# Mutating a minibinder against an HK97 gp10 family phage protein

The target was a phage protein of the HK97 gp10 family, possibly a single domain of it.

Target sequence: MKIDLEGAVNEIVEEITYQAKSRAFRAANELRNSALTVLRGERSGKVYKKPGTYGSRMTKQTKSLLKDYGHKLRGGQLYRASAPGEPPANRSGNLRLSWRPQSASERIGKTVTIKPAITTEVKYAPYLEEGTDRMAPRPFEDPIIEKAMPRISQIFKEPY

Starting minibinder, 63 residues: MKLIIDINLDFMDEVKRKLYKRIEKLRKKVDPDEYEELLKEFYKRFKPRGKKPKVKFRWSTTQ

Co-folded model of the target and the binder:
């Protein structure tokens, strides 16, 4: 019997590549989980009333009058804004919940390049990261990656 | 907007380990002469290593 050593090598490389692609998907999900955590975290900025909350412009006299006639005054919900340099505060979850995982891979010989990624369609995300003329940056990319990398590293250290 | 990590994996040592295991499983299934020849071809192509083979892991960001 003549053993095809090169064929066996190719089969093994294909098997390992398949497992690496599965780990790429897990890594993309870890990036997404990190985004969910980082964009939900506590902030240290100024406290505001959420937009549209009742009573934010009501005078003390008006509040007293409504109370005297049996109306319940409801304070608006509060949120704490991010300070400059912190990731954006979570108000509606629009950015936080928008991230979708992706991955791509390419094999060259016995080396595989894997590109786990997350994407968002939220158009204002780059402006939050970089800031504008009217807004200091609220960078979130590095914190997301930094939080995800220990778990991602662990995934790729698992036996193949 | 997209956050990407570039991860580079080198499988050479793991390929050697898995291939040796396949060859070892053939020991009782093929003629002893064929097994010896297969082992010789394996060592001719792949020098043994003293430690467990590992996939080398490197990463970077592209954004």
């Amino acid at each position: 019997m003549k053993i095809d050593l090169e064929g066996a090598v190719n089969e093994i490389v294909e098997e390992i590549t398949y497992q690496a692609k599965s780990r790429a998907f897990r890594a993309a999900n870890e990036l997404r989980n990190s985004a969910l955590t980082v964009l939900r975290g506590e902030r240290s900025g100024k406290v505001y009333k959420k937009p549209g909350t009742y009573g934010s412009r009501m005078t003390k006299q008006t509040k007293s009058l409504l109370k005297d006639y049996g109306h319940k005054l409801r304070g608006g919900q509060l949120y704490r804004a991010s300070a400059p340099g912190e990731p954006p505060a979570n108000r509606s979850g629009n950015l936080r919940l928008s991230w979708r995982p992706q991955s791509a891979s390419e094999r060259i010989g016995k080396t595989v390049t894997i590109k786990p990624a997350i994407t968002t369609e939220v158009k204002y995300a780059p402006y939050l990261e970089e800031g504008t003329d009217r807004m200091a940056p609220r960078p979130f990319e590095d914190p997301i990656i930094e939080k995800a990398m220990p778990r991602i590293s662990q995934i790729f250290k698992e036996p193949y | 907007m997209k956050l990407i990590i570039d991860i580079n994996l080198d499988f050479m040592d793991e390929v050697k380990r898995k291939l040796y295991k396949r060859i070892e499983k053939l020991r009782k299934k093929v003629d002893p002469d064929e097994y010896e020849e297969l082992l010789k071809e394996f060592y001719k192509r792949f020098k043994p290593r003293g430690k467990k083979p590992k996939v080398k892991f490197r990463w970077s960001t592209t954004q």

The site centred on a target strand running from T111 to T120, which paired with the binder's first strand through backbone hydrogen bonds. Beside it lay nonpolar target residues such as I145, M149 and F156, along with the acidic E129, E130 and E141. The binder's second strand rested against this flank, while its two helices met the target's N-terminal tail and helix.

All structures and binding effects described here, however plausible, were computed rather than measured. Each mutant was compared with its parent sequence, the best design up to that point.

## D10T and E41Q

The predicted effect of D10T with E41Q was weaker binding. At the end of the binder's first strand, threonine only grazed target K110 and T111, as aspartate had. In the second helix, glutamine kept little of the glutamate's contact with target L5. Binder D6 also lost its salt bridge to target K115. Either loss may have contributed, and the parent sequence was kept.

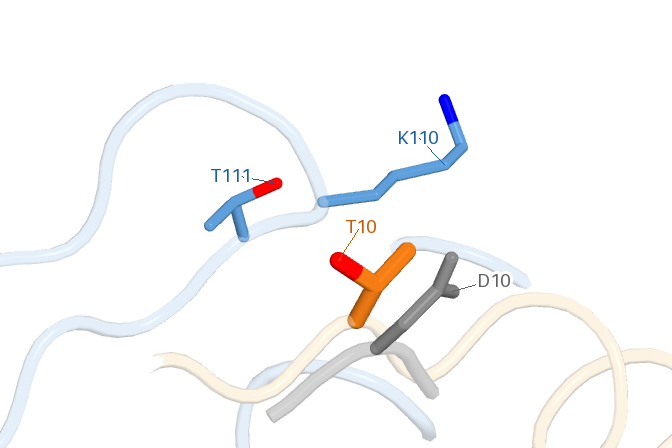
D10T beside target K110 and T111, with the old side chain gray, the new one orange and target residues blue. Only one of the repeated predictions is pictured each time, with dashes for its possible hydrogen bonds; a bond that most other predictions lack is treated as absent in the text.

## L38K and W59M

For the L38K and W59M mutant, predicted affinity went down. Lysine in the second helix still lay against target I3. On the second strand, however, tryptophan had covered target I145 and M149, and methionine found no lasting partner. Removing a broad ring from that nonpolar surface was a plausible cost, as was placing a charge beside an isoleucine. Neither mutation was retained.

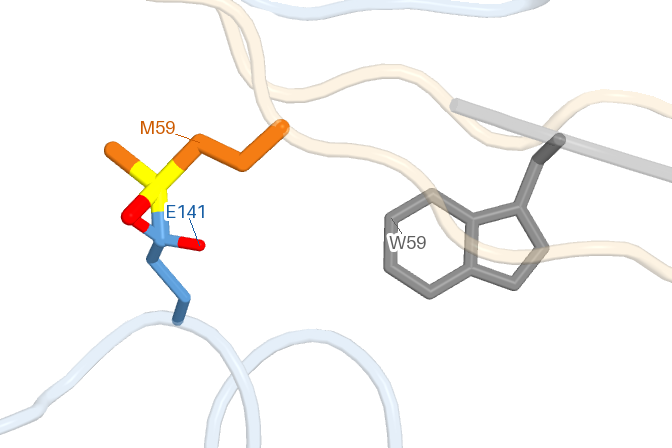
W59M near target E141, with the old binder laid onto the new pose.

## L3F and F11M

Carrying L3F and F11M, the binder was predicted to bind about as before. Phenylalanine in the first strand preserved leucine's contacts with target W99, I118, E141 and I144 and added F140. In the following loop, methionine stayed against target I16 and V112 but exchanged A20 and Y160 for V13, R107 and K110. Both positions seemed to tolerate another nonpolar residue, and the parent sequence stood.

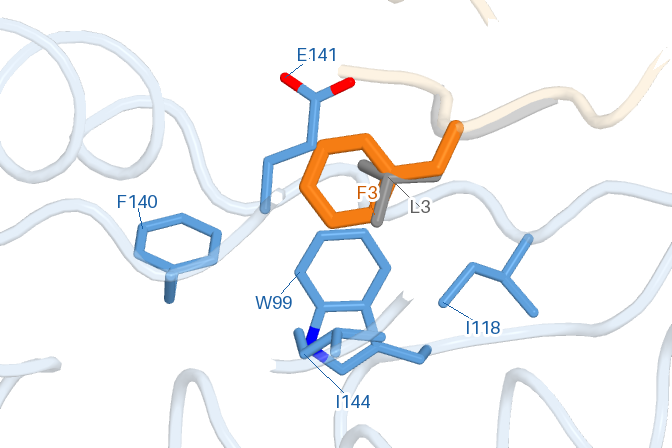
L3F among target W99, I118, F140, E141 and I144.

## K18N and R22Y

The expected effect of K18N with R22Y was much weaker binding. In the parent's first helix, K18 had lain across target I12 and I16 and hydrogen-bonded to the backbone of Y160, while binder R22 formed a salt bridge with target E11. The mutant could not be placed reliably, leaving its contacts unknown, and it was dropped. Long, positively tipped side chains may suit this mix of greasy and acidic surface.

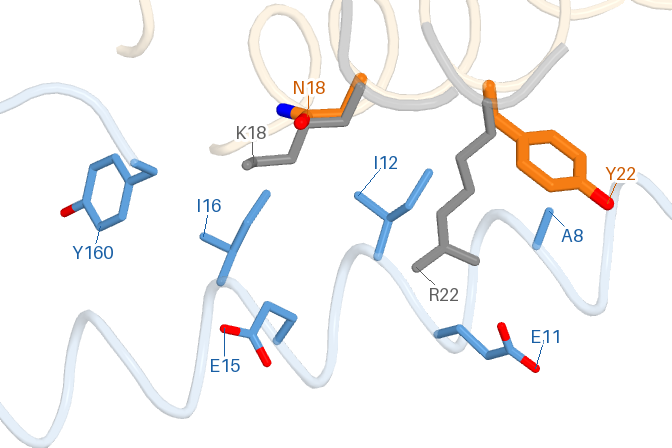
K18N and R22Y with target A8, E11, I12, E15, I16 and Y160.

## K18R and L38F

The K18R and L38F mutant registered a drop in computed affinity. Arginine kept target I12 and the hydrogen bond to Y160, gaining a salt bridge with E15 but leaving I16. Phenylalanine reached target L5 as well as I3. Elsewhere, binder W59 came away from target M149. These mixed changes did not clearly explain the decline, and the pair was discarded.

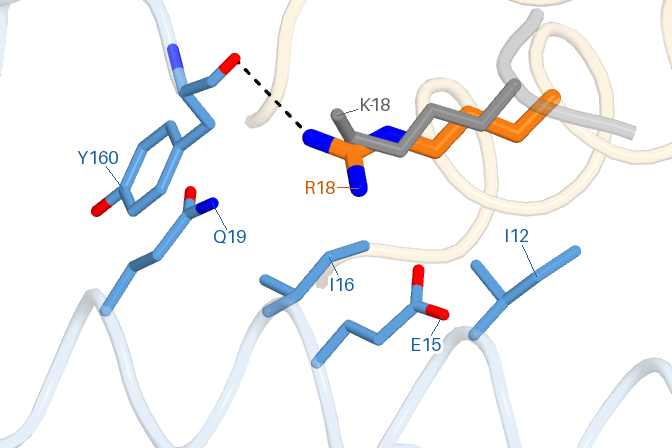
K18R with target I12, E15, I16, Q19 and Y160.

## M1Y and L19Y

With M1Y and L19Y, the binder was predicted to engage the target less readily. Tyrosine at the start of the first strand kept most of methionine's contacts, traded target E129 for W99 and hydrogen-bonded to E141. In the first helix, Y19 added target A8 to L5 and I12. Binder K2 and W59 lost contact with target T119 and M149, respectively, so fitting the larger rings may have disturbed other packing. The parent sequence remained.

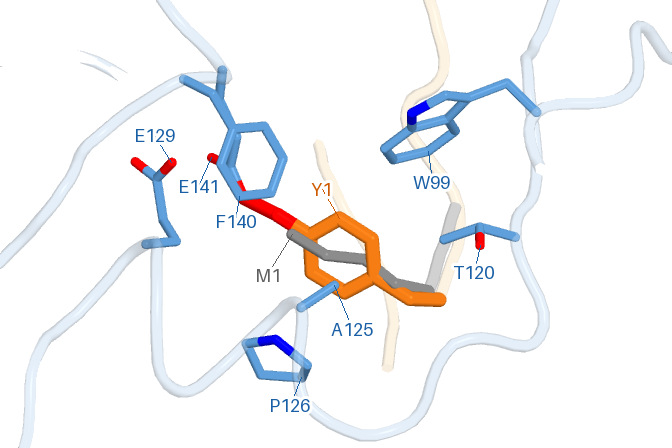
M1Y among target W99, T120, A125, P126, E129, F140 and E141.

## T61S and Q63R

The predicted result of T61S with Q63R was stronger binding. The binder's terminal glutamine had only brushed target E141, whereas arginine lay against target P126 and formed salt bridges with E129, E130 and E141. On the second strand, serine replaced threonine's contact with target I145 with a hydrogen bond to E141. A positive charge and a hydrogen-bond donor plausibly suited this acidic patch, although their shares could not be separated. Both mutations entered the parent sequence.

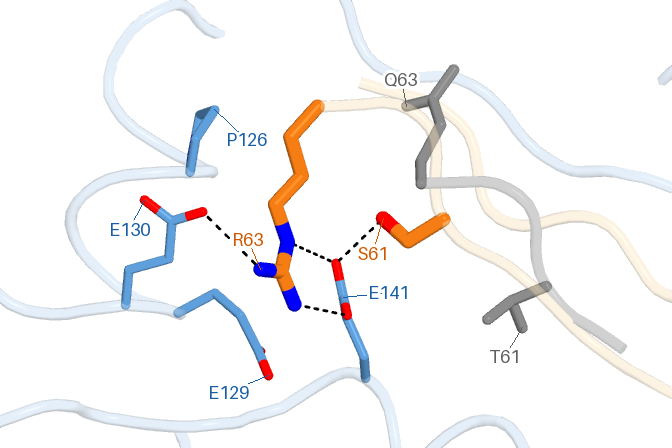
Q63R and T61S with target P126, E129, E130 and E141, the old binder laid onto the new pose.

## M1E and F46K

For M1E with F46K, predicted affinity fell steeply. Glutamate preserved the backbone pairing with target T120 but lost P126 and brought a negative charge close to target E141. In the loop after the second helix, phenylalanine had rested on target V9, while lysine made no consistent contact. Charge repulsion and lost nonpolar packing were both reasonable explanations, and the mutant was set aside.

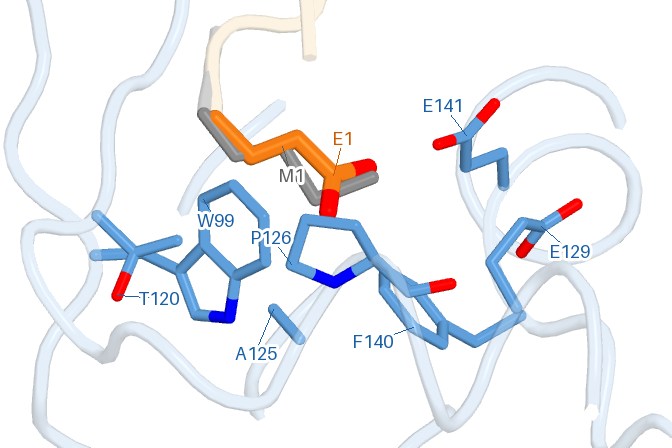
M1E among target W99, T120, A125, P126, E129, F140 and E141.

## D6E and L19A

Given D6E and L19A, the binder was expected to bind more readily. The longer glutamate on the first strand touched target T113 in addition to K115. Alanine gave up leucine's contact with target L5 and scarcely reached I12, yet binder V15 and R45 now met target V13 and L5, respectively. Binder I5 also gained target M149. The extra reach may have helped, or the smaller residue may have let the helices settle. Both mutations were carried forward.

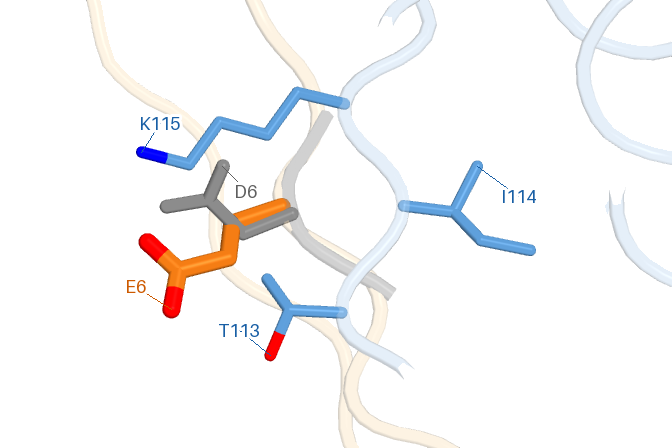
D6E beside target T113, I114 and K115.

## F11H and R63D

The modelled effect of F11H with R63D was far weaker binding. Histidine put a more polar ring where phenylalanine had met target I16 and V112. Aspartate reversed the charge that had paired with target E129, E130 and E141, making repulsion a likely factor. No dependable arrangement of the complex emerged to check either idea, and the parent sequence was kept.

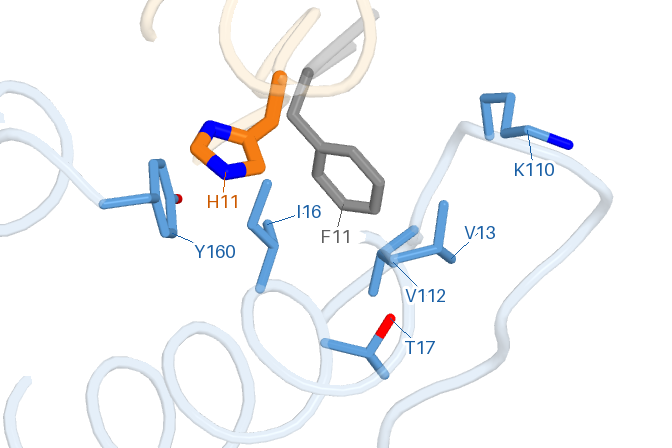
F11H with target V13, I16, T17, K110, V112 and Y160, the mutant laid onto the earlier design's pose.

## M1Y and K18N

The M1Y and K18N mutant showed a large fall in computed affinity. Tyrosine again reached target W99 and hydrogen-bonded to E141. Asparagine retained only target I12, losing I16 and both the packing and hydrogen bond with Y160. Binder L9 also left target I114 and F156. Both mutants containing K18N had fared very poorly, which suggested that lysine's reach mattered, though neither tested it alone. This pair was not kept.

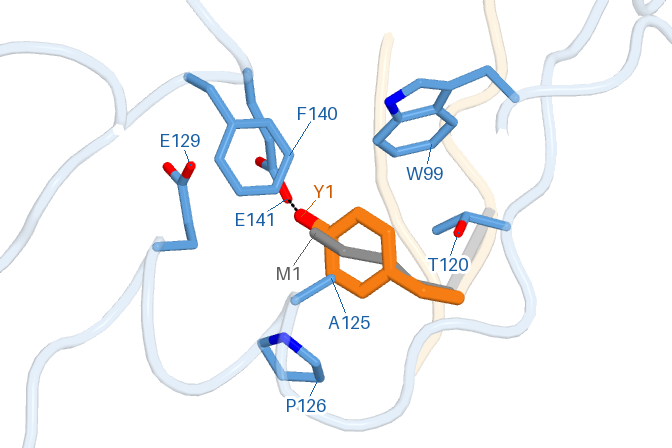
M1Y with target W99, T120, A125, P126, E129, F140 and E141.

## I4V and E41M

Bearing I4V and E41M, the binder was predicted to bind much as before. Valine, a branched residue that suits strands as isoleucine does, held the same contacts with target K115 and A117. Methionine rested more fully against target L5 than glutamate had, while binder K2 lost a hydrogen bond to target Q102. These small changes may have offset one another, and the parent sequence stayed.

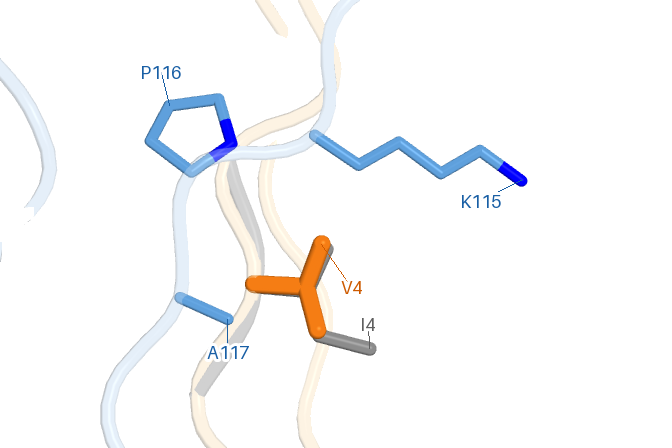
I4V beside target K115, P116 and A117.

## E6Q and F11L

With E6Q and F11L, binding was predicted to get neither stronger nor weaker. Glutamine touched target T113 and K115 just as glutamate had, suggesting that binder position 6 did not require a charge. Leucine preserved the contacts with target I16 and V112 and added Y160, so an aromatic ring seemed dispensable at position 11. Neither mutation was adopted.

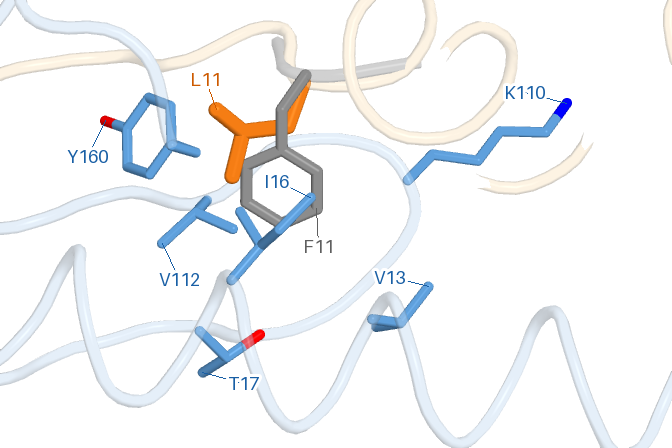
F11L among target V13, I16, T17, K110, V112 and Y160.

## M12Y and E14N

For M12Y with E14N, predicted affinity went up. Both positions lay early in the first helix, and both lost contact. Methionine had touched target K110, whereas tyrosine had no stable partner, and asparagine only skimmed target I16 and Y160, where glutamate had packed. Binder L3 gained target I145, but the contacts did not readily explain the improvement. Both mutations joined the parent sequence.

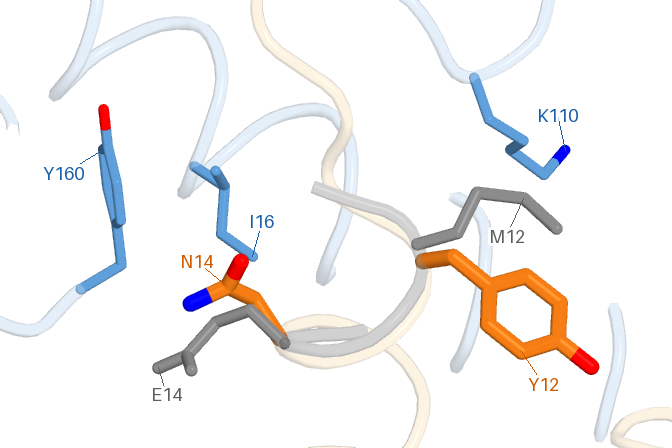
E14N and M12Y with target I16, K110 and Y160.

## I5L and F57Y

After I5L and F57Y, the binder was expected to bind about as readily as its parent. Leucine maintained the first strand's backbone bond to target P116 and its contact with I145, exchanging L31 and M149 for I152. On the second strand, tyrosine kept target M149 but lost S153 and F156. Binder W59 picked up target L31, so repacking may have compensated. The parent sequence was unchanged.

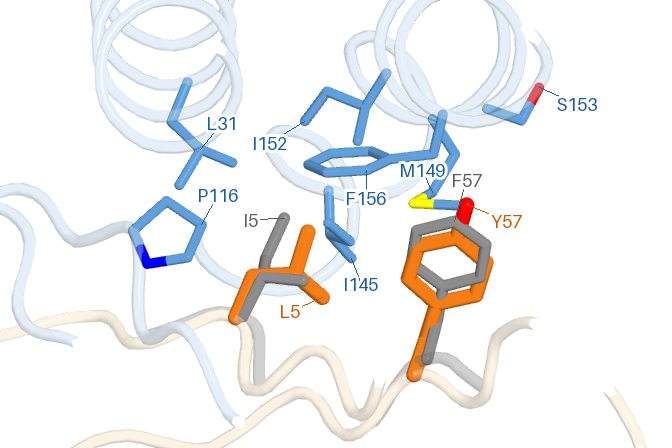
I5L and F57Y with target L31, P116, I145, M149, I152, S153 and F156.

## E34D and L38A

The predicted effect of E34D with L38A was essentially unchanged binding. In the second helix, aspartate lay against target M1 and K2 and hydrogen-bonded to the backbone of that methionine, which glutamate had hardly reached. Alanine still touched target I3 despite its small size. Leucine's bulk was perhaps unnecessary there, or the aspartate made up for it. Neither mutation was taken forward.

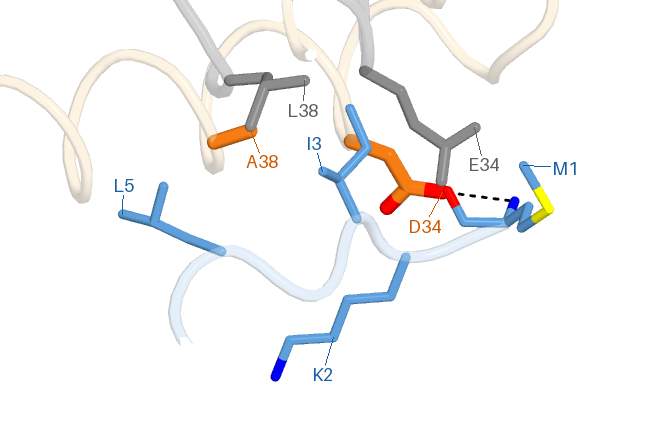
E34D and L38A beside target M1, K2, I3 and L5.

## K18I and F42I

The K18I and F42I mutant came out far lower in modelled affinity. Isoleucine at position 18 touched target E15, I16, Q19 and Y160, but its side chain could not supply lysine's hydrogen bond. In the second helix, I42 met target V9 and I12, where phenylalanine had only grazed L5. The binder shifted, and its L3 displaced its M1 as the backbone partner of target T120. Disturbed strand pairing may have outweighed the new packing, and the mutant was dropped.

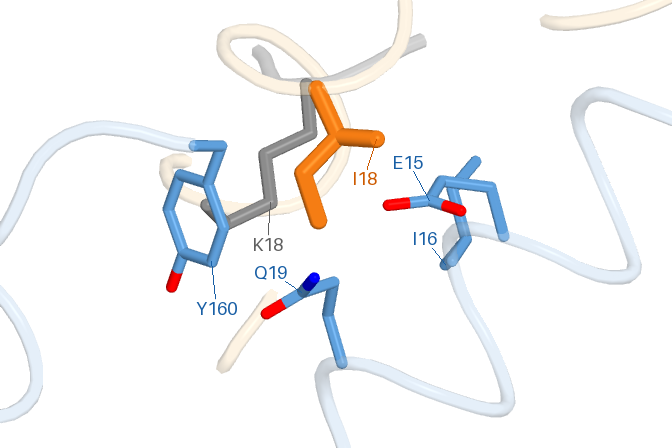
K18I with target E15, I16, Q19 and Y160, the old binder laid onto the new pose.

## L26V and V55I

With L26V and V55I in place, the binder was predicted to bind as before. Valine in the first helix kept target I3 and added target M1. Isoleucine on the second strand turned a glancing contact with target F156 into packing against F156 and K157. Meanwhile, binder F57 lost target F156, and binder R63 lost its salt bridge to target E129. Gains and losses apparently balanced, and the parent sequence was retained.

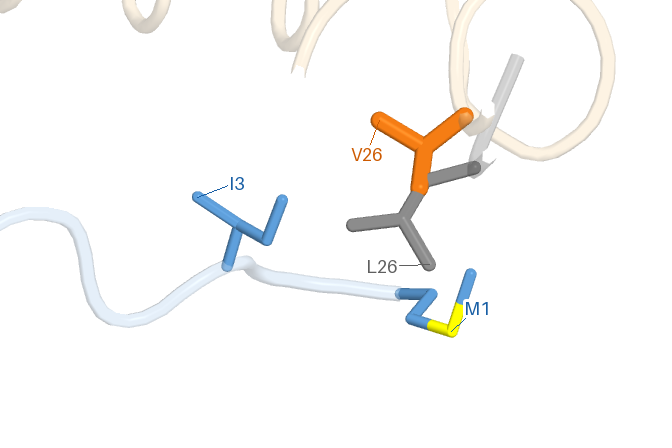
L26V beside target M1 and I3.

## L3N and I4M

The computed effect of L3N with I4M was much weaker binding. Leucine had paired with the backbone of target I118 and nestled against I118, E141, I144 and I145. The mutant sat differently, with asparagine paired to target T120 and hydrogen-bonded to the backbone of V122. Methionine met target A117 and T119 in place of K115 and A117. A polar residue probably suited the nonpolar pocket poorly, letting the strand slip. Neither mutation was kept.

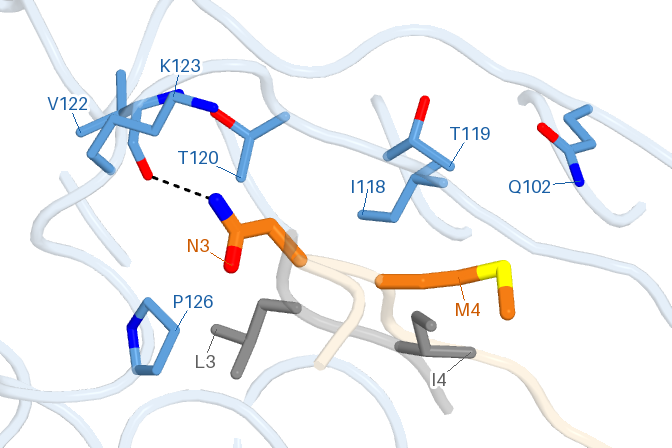
L3N and I4M with target Q102, I118, T119, T120, V122, K123 and P126, the old binder laid onto the new pose.

## The final design

The best design combined T61S, Q63R, D6E, L19A, M12Y and E14N. Its predicted binding was far better than that of the starting minibinder, and its interface was modelled with confidence.

Final sequence: MKLIIEINLDFYDNVKRKAYKRIEKLRKKVDPDEYEELLKEFYKRFKPRGKKPKVKFRWSSTR

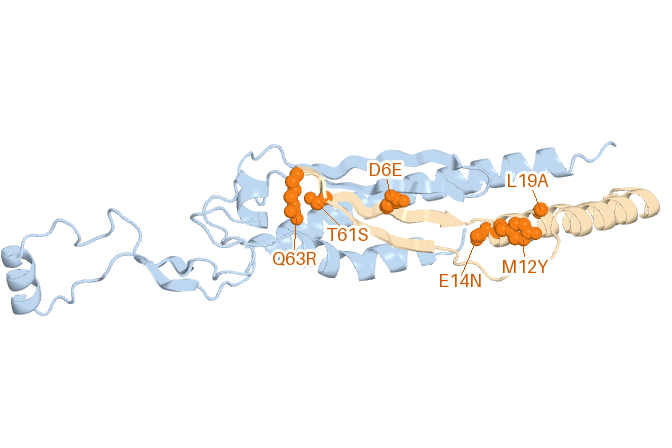
The whole final complex, with the target pale blue, the binder pale orange and side chains that differ from the start as orange spheres.

## What this target wants from a binder

The predictions favored a first strand paired with the target's through binder positions 1, 3, 5, 7 and 9, each bearing a nonpolar side chain. Methionine was preferred at position 1, while position 3 accepted leucine or phenylalanine, position 5 isoleucine or leucine, and loop position 11 phenylalanine, leucine or methionine. Aromatic residues at 57 and 59 covered the surface around target I145 and M149.

They also favored long, positive side chains: binder K18 reaching the backbone of target Y160, binder R22 facing target E11 and E15, and binder R63, together with S61, at the patch formed by target E129, E130 and E141. Glutamate at 6 with alanine at 19 improved predicted binding, as did tyrosine at 12 with asparagine at 14, for less evident reasons.

Because mutations came in pairs, these preferences remained inferences. The changes most worth avoiding appeared in the poorest predicted binders: acidic residues at positions 1 or 63, a polar residue at 3, and a shorter, uncharged residue at 18.